# A minibinder for a Deinococci nucleotidyltransferase substrate binding protein

A tyrosine is the only aromatic residue in a largely helical site rich in arginine and glutamate. The site belongs to the target, a nucleotidyltransferase substrate binding protein from Deinococci, possibly represented here by one domain. All structures and binding outcomes below are computer predictions rather than measurements.

Target sequence: MDRLAQRISIAHRALETLAELPLGSSADTVIRDAAIQRFEYTLEAVWKAAQLYFRECEGIDLASPKSPKGVVRACYEVGILTEAEGRWGMQMVDDRNSTAHTYNEELAKAIFSRLPEHLALMRRLLEALGRNA

Starting binder, 84 residues: SIKEFLKKLKKIIKKVIKNSDEAKYLINKVEDMEEEGNINPSGLTEIFILLINIDDDDDDDDDDDDDEEINEALENLLELLPSQ

Modelled complex:
Amino acid sequence: MDRLAQRISIAHRALETLAELPLGSSADTVIRDAAIQRFEYTLEAVWKAAQLYFRECEGIDLASPKSPKGVVRACYEVGILTEAEGRWGMQMVDDRNSTAHTYNEELAKAIFSRLPEHLALMRRLLEALGRNA
Amino acid sequence: SIKEFLKKLKKIIKKVIKNSDEAKYLINKVEDMEEEGNINPSGLTEIFILLINIDDDDDDDDDDDDDEEINEALENLLELLPSQ
């Protein structure tokens, strides 16, 4: 299995661990902390799969889409994401950066409340990467 | 087994993490898990994120064999992380 296919598979498995949690309107702190942790590692796996996709499948020597927002922008520019999805992707990147501060309960609650949309976006992105790879 | 996996995890960390202080930090986390007999989800998450982000483009010569070992470690980590 080539590297891109393996990283897409790994990202999908990580995403399923997040999808297993009840990401409803409220949860105790144990579920919320687990969800944020799973969001952290899932998003990293999704970004790595996207980075490999651009290198291997688009043949585009993009100026280092190593930055997470650069990845979101590149996905929008090639048509993988719609404009609305790109805006949600920028929020998702900001939330990932903010997870370092989730000892702040209000921030943790805010991030948790957006996880259903982040999950949906990451799933669609992985499906698009798999179709175009 | 979990003990066998933690031993393999230390080997791959030593092989692929170039910064010696960073590698030592991560190996100490794994050794704490071995001594206590307990999985530390936060520590495993940190290791996962570092391994997934290892990039073979920058200065490294030939790391293709390492990719298979890294991917196997990532898959095994994903089995352990949610079982806590």

The binder meets the target with its third and fourth helices and the acidic loop between them. In helix 3, Phe48, Ile49 and Ile52 cover a patch that includes the target's Tyr41, Glu44 and Ala45. Helix 4 runs past the target's Arg3, Ile10 and Arg13. Mutations always refer to the binder, and each design is compared with the parent sequence, the best design so far.

## Helix 4 and the target's arginines

Q: What does Asp67→Asn do in helix 4?

A: Predicted binding is unchanged. Aspartate forms a salt bridge with the target's Arg3. Neutral asparagine gives this up, but still rests against Arg3 and hydrogen-bonds to target Arg7. The negative charge appears dispensable, and the parent sequence stays.

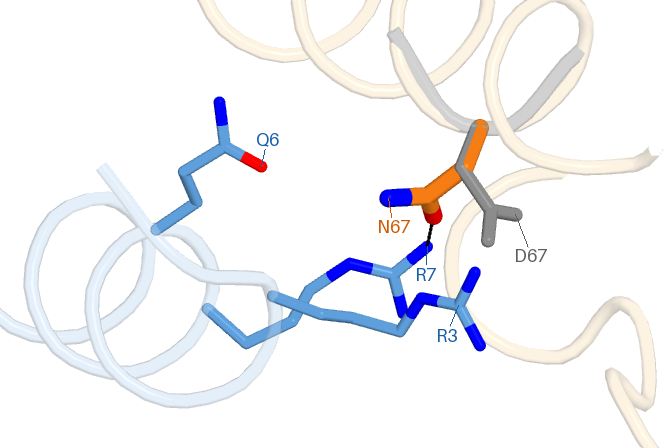
Asp67→Asn beside Arg3, Gln6 and Arg7, with the old side chain gray, the new one orange and target residues blue. Throughout, dashed lines are the polar contacts of just the one model drawn; the text goes by what most predictions agree on, which may be fewer bonds.

Q: How does Glu79→Leu/Leu81→Val, near the end of helix 4, fare?

A: Predicted affinity holds steady, and the pair is not kept. Leu79 only grazes the target's Arg13, where glutamate made a salt bridge. Position 81 leaves target Tyr41 for Thr17 and Arg38, while binder Thr45, Glu75 and Pro82 each lose an interaction. This end seems able to rearrange at little net cost.

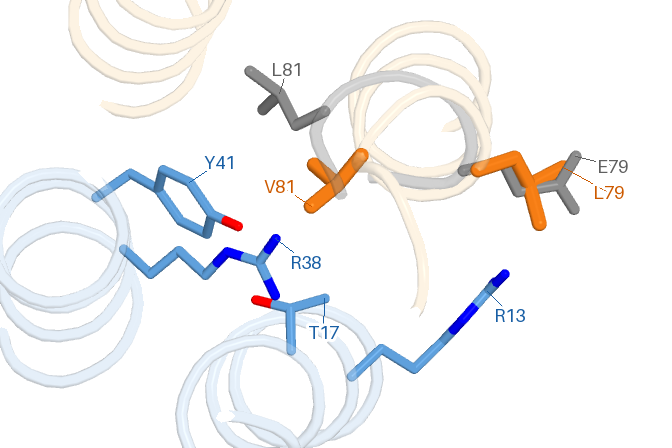
Glu79→Leu/Leu81→Val with target Arg13, Thr17, Arg38 and Tyr41.

Q: What happens with Asp67→Phe?

A: The modelled interface improves, and this design becomes the parent sequence. The ring lies against the target's Arg3 and Arg7. That comes at the price of the salt bridge to Arg3, binder Asp56's bridge to target Arg55, and binder Asn71's packing against target Gln6. Arginine has a long hydrocarbon stem and a flat charged tip, both good partners for an aromatic ring, which may explain why phenylalanine helps where asparagine does not.

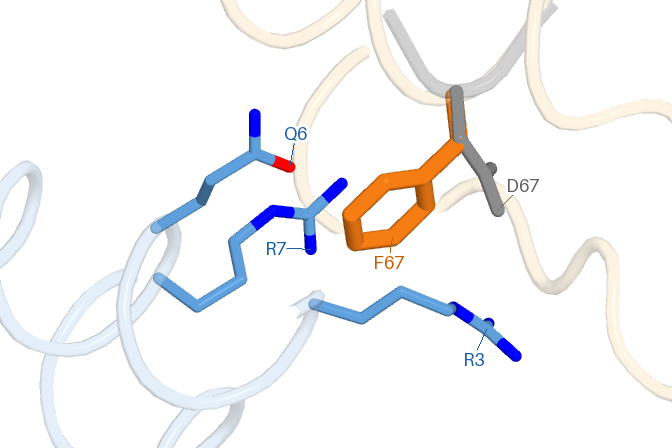
Asp67→Phe with target Arg3, Gln6 and Arg7.

## The start of helix 3 and the middle of helix 4

Q: What follows from Pro41→Val/Ser42→Ala, at the start of helix 3?

A: There is a large predicted loss, and the pair is dropped. Both original residues only brush the target's Gln37, yet the variant has no reliably modelled binding position. Such light contacts do not explain the result. Proline and serine often suit the beginning of a helix, so a structural role is possible, though this design cannot separate the two.

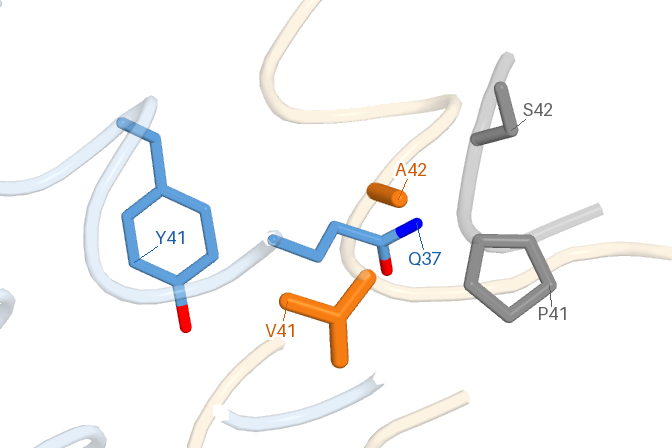
Pro41→Val/Ser42→Ala laid onto the parent's pose, with target Gln37 and Tyr41.

Q: How does Asn71→Asp, in helix 4, compare with the parent sequence?

A: Predicted binding stays level, so Asn71 remains. Asparagine hydrogen-bonds to the target's Gln6 and Arg7 and touches Ile10. Aspartate packs against these residues and forms a salt bridge with Arg7. Binder Glu75 gains a hydrogen bond to Gln6, but Phe67 loses contact with Arg7, so the changes may offset one another.

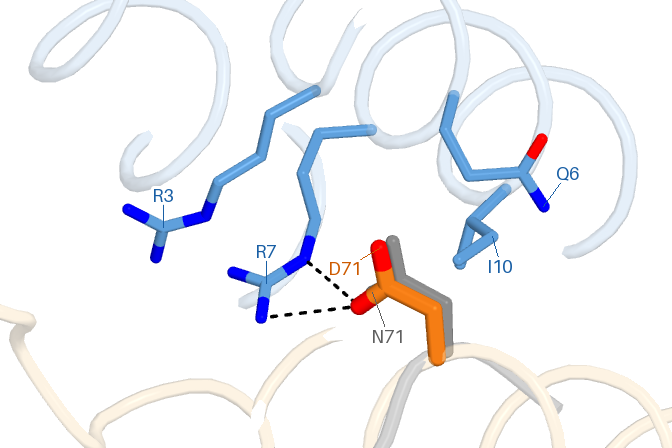
Asn71→Asp with target Arg3, Gln6, Arg7 and Ile10.

Q: What does Pro41→Ala do on its own?

A: The modelled interface deteriorates sharply, and the mutation is discarded. Again the binder cannot be placed with confidence, this time with Ser42 intact. Since the proline scarcely reaches the target's Gln37, its value probably lies in its ring, which restricts the backbone and may set the start of helix 3.

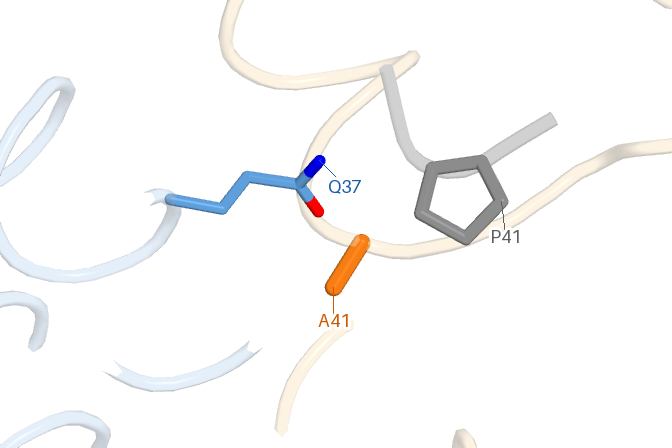
Pro41→Ala laid onto the parent's pose, with target Gln37.

Q: What is the effect of Glu75→Leu, midway along helix 4?

A: There is no predicted gain or loss, and Glu75 stays. Glutamate packs against the target's Ile10 and Arg13 and pairs with the arginine's charge. Leucine preserves the packing without the salt bridge, suggesting that a nonpolar surface serves about as well here.

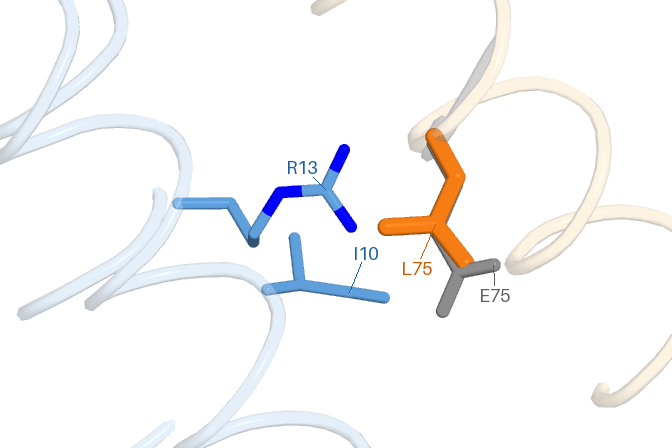
Glu75→Leu with target Ile10 and Arg13.

## Packing positions in both helices

Q: How does the binder respond to Ile52→Trp in helix 3?

A: Predicted affinity falls steeply, and Ile52 is retained. Isoleucine sits against the target's Ala45 and Lys48, with a backbone-mediated hydrogen bond to Arg7. Tryptophan replaces that bond with one to the backbone of target Glu44 and extends its packing to Arg7 and Ile10. Binder Pro41 and Thr45 also gain hydrogen bonds to target Gln37. These added contacts do not account for the loss; the bulky ring may crowd a space better suited to a smaller side chain.

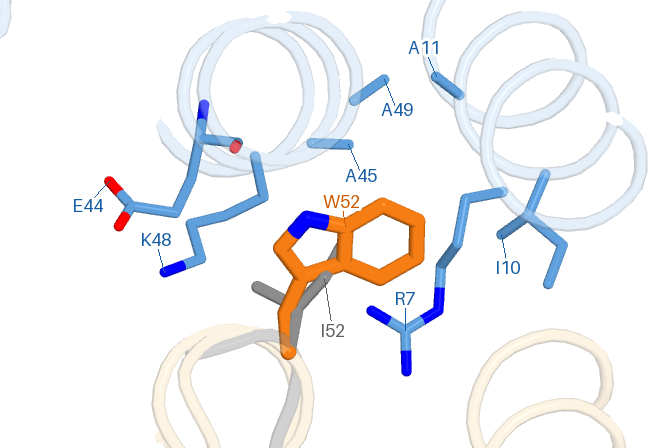
Ile52→Trp among target Arg7, Ile10, Glu44, Ala45 and Lys48.

Q: What comes of Phe67→Tyr/Leu74→His in helix 4?

A: This pair is expected to reduce affinity and is set aside. Tyr67 keeps the target's Arg3 but loses Arg7, while His74 puts a polar ring against target Ile10 in place of leucine. Binder Asp64 gains a salt bridge to Arg3, but Phe48 leaves target Ala45, and Ile52 and Asn71 lose hydrogen bonds to target Arg7 and Gln6, respectively. Both mutations add polarity at packing positions, and either could be responsible.

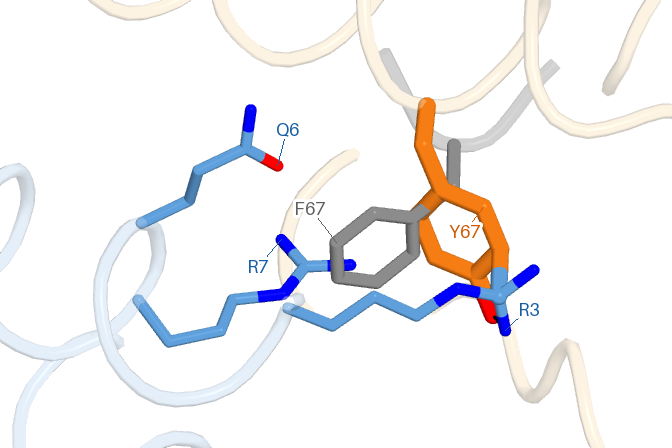
Phe67→Tyr with target Arg3, Gln6 and Arg7.

## The C-terminus and the face of helix 4

Q: What does Leu80→Val/Pro82→Gly do near the C-terminus?

A: Predicted affinity rises, and both mutations enter the parent sequence. Position 80 has no lasting target contact before or after. Pro82 rests on the target's Thr17 and has a backbone-mediated hydrogen bond to Arg38, whereas glycine only skims Thr17, Glu20, Arg38 and Tyr41. Binder Glu79 also loses its salt bridge to target Arg13. The contacts offer no clear explanation. A more flexible helix end might settle better, but neither mutation is tested alone.

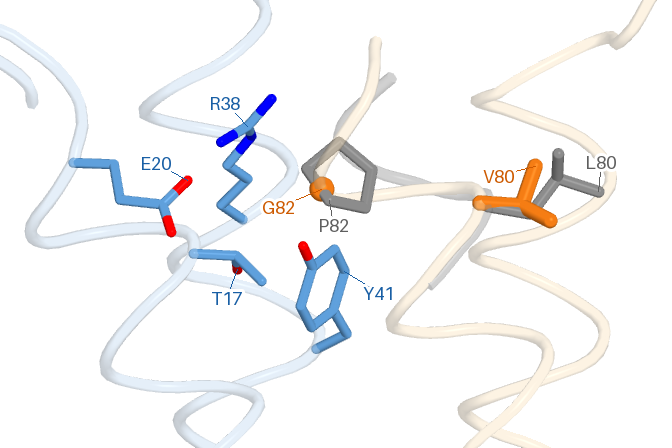
Leu80→Val/Pro82→Gly with target Thr17, Glu20, Arg38 and Tyr41.

Q: How does Glu68→Arg/Glu75→Leu, both in helix 4, perform?

A: Predicted binding is about the same, and neither mutation is kept. Glu68 hydrogen-bonds to the target's Gln6, while arginine finds no stable partner. Leu75 again trades the salt bridge with target Arg13 for nonpolar contact and stays against Ile10. Neither polar interaction looks essential.

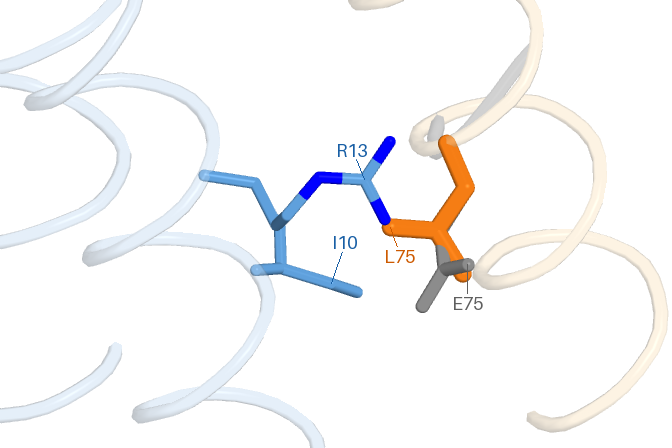
Glu75→Leu with target Ile10 and Arg13.

## Around the target's Tyr41

Q: What happens with Ile49→Val in helix 3?

A: The modelled interface neither improves nor deteriorates, so Ile49 remains. Isoleucine reaches the target's Tyr41 and Glu44; valine, one carbon shorter, reaches only Glu44. The tyrosine has other binder residues around it, which may make this contact expendable.

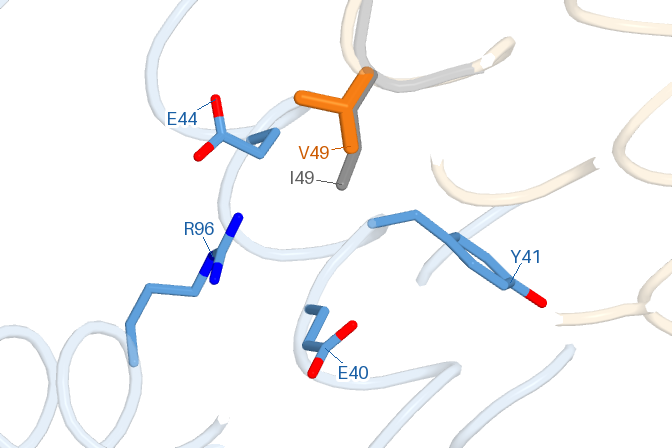
Ile49→Val with target Glu40, Tyr41, Glu44 and Arg96.

Q: What is the result of Glu68→Val/Leu78→His in helix 4?

A: Predicted binding is greatly reduced, and the parent sequence stands. Val68 lacks glutamate's hydrogen bond to the target's Gln6. Leu78 lies against target Arg13, Ala14 and Tyr41; histidine loses Tyr41 and instead packs on Ile10 and hydrogen-bonds to its backbone. Binder Ile52 gains packing on target Arg7. The Gln6 bond also vanishes in the Glu68→Arg design without a net penalty, so a polar ring in this largely nonpolar spot is the likelier cause, although His78 is not tested alone.

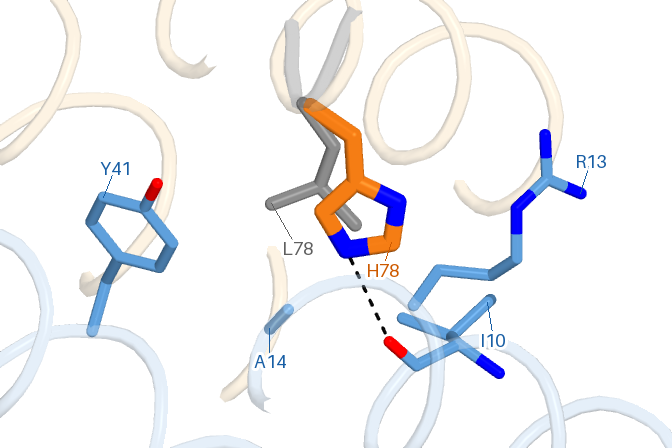
Leu78→His with target Ile10, Arg13, Ala14 and Tyr41.

Q: How does Thr45→Ser/Glu79→Asp, spanning both helices, fare?

A: Predicted affinity barely moves, and the pair is not adopted. Without threonine's methyl group, Ser45 keeps the target's Gln37 but loses Tyr41. Asp79 forms a salt bridge with target Arg13, which Glu79 only grazes, and binder Phe48 gains contact with target Ile10. These changes may be minor or may cancel.

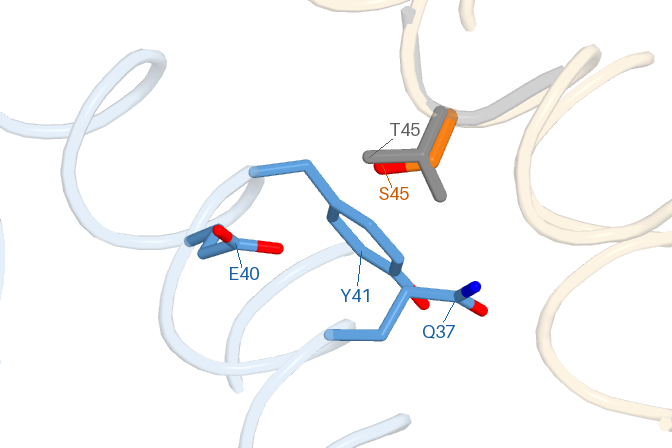
Thr45→Ser with target Gln37, Glu40 and Tyr41.

Q: And Thr45→Ser/Asp58→Glu, which includes a mutation in the acidic loop?

A: Predicted binding is unchanged, leaving the parent sequence in place. Ser45 again touches the target's Gln37 without Tyr41, and neither acid at position 58 holds a target contact. With no new interaction to compensate, this suggests that threonine's methyl group contributes little.

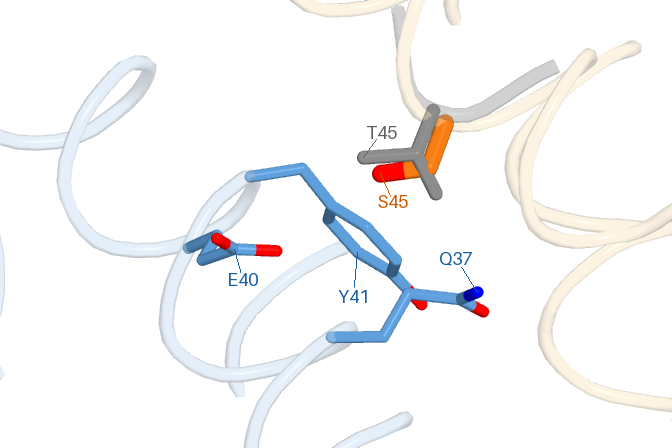
Thr45→Ser with target Gln37, Glu40 and Tyr41.

## Around the target's Arg7

Q: What does Ile52→Val/Glu79→Asp do?

A: The modelled interface is comparable to the parent's, and the mutations are not carried forward. Val52 retains the backbone-mediated bond to the target's Arg7 and the contact with Ala45, exchanging Lys48 for Glu44. Asp79 pairs with target Arg13, and binder Asp55 with target Arg55. In this combination, position 52 accepts a smaller branched side chain, consistent with crowding by tryptophan.

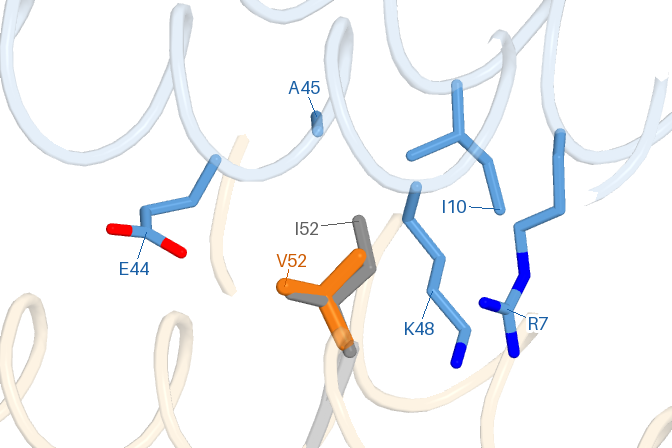
Ile52→Val with target Arg7, Ile10, Glu44, Ala45 and Lys48.

Q: What follows from Asn71→Asp/Glu75→Ile in helix 4?

A: No gain or loss is predicted, so the parent sequence stays. Asp71 forms a salt bridge with the target's Arg7, while Ile75 gives up the one with Arg13 and packs against that residue and Ile10. Binder Phe67 loses Arg7, and Glu68 loses its bond to target Gln6. As with leucine, a nonpolar residue seems acceptable at position 75.

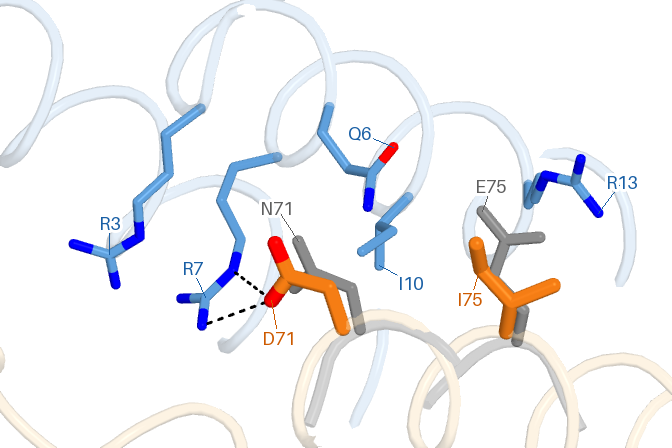
Asn71→Asp/Glu75→Ile with target Arg3, Gln6, Arg7, Ile10 and Arg13.

Q: What does Asn71→Asp do alone in the parent sequence carrying Val80 and Gly82?

A: Predicted affinity is again level, and Asn71 is kept. Aspartate replaces asparagine's hydrogen bonds with a salt bridge to the target's Arg7, and binder Asp55 and Asp56 pair with target Arg55. Binder Glu68 loses target Gln6. Phe67 loses Arg7, as in every Asp71 design, hinting that positions 67 and 71 compete for this arginine.

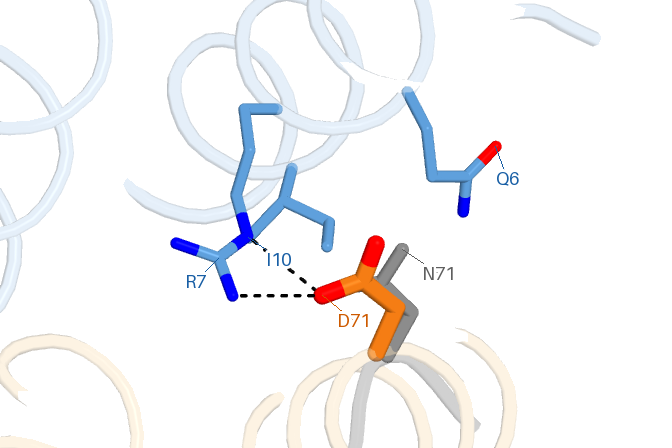
Asn71→Asp with target Gln6, Arg7 and Ile10.

## The whole interface

The best design carries Asp67→Phe/Leu80→Val/Pro82→Gly. Its predicted binding is improved over the start, and its interface is modelled with confidence.

Final sequence: SIKEFLKKLKKIIKKVIKNSDEAKYLINKVEDMEEEGNINPSGLTEIFILLINIDDDDDDDDDDDDFEEINEALENLLEVLGSQ

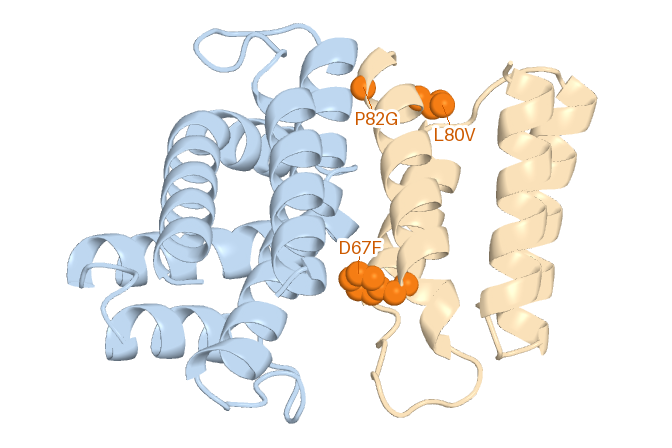
The final complex, with the target pale blue, the binder pale orange and side chains that differ from the start as orange spheres.

The predictions favor nonpolar packing over the target's Ile10, Ala14, Tyr41 and Ala45, supplied by binder Phe48, Ile49, Ile52, Leu74, Leu78 and Leu81. They favor phenylalanine at 67 against the target's Arg3, Gln6 and Arg7, a compact branched residue at 52, proline at 41, and Val80 together with Gly82. Binder Asn53 and Asp56 add polar links to target Glu44 and Arg3, though neither is varied.

Position 71 accepts asparagine or aspartate, 75 glutamate, leucine or isoleucine, 49 isoleucine or valine, and 45 threonine or serine. Extra salt bridges bring no predicted gain in these designs, despite the target's many arginines. The predictions argue against replacing binder Pro41 or putting tryptophan at 52. With less certainty, because the mutations come in pairs, they also disfavor histidine at 78 and the combination of Tyr67 with His74.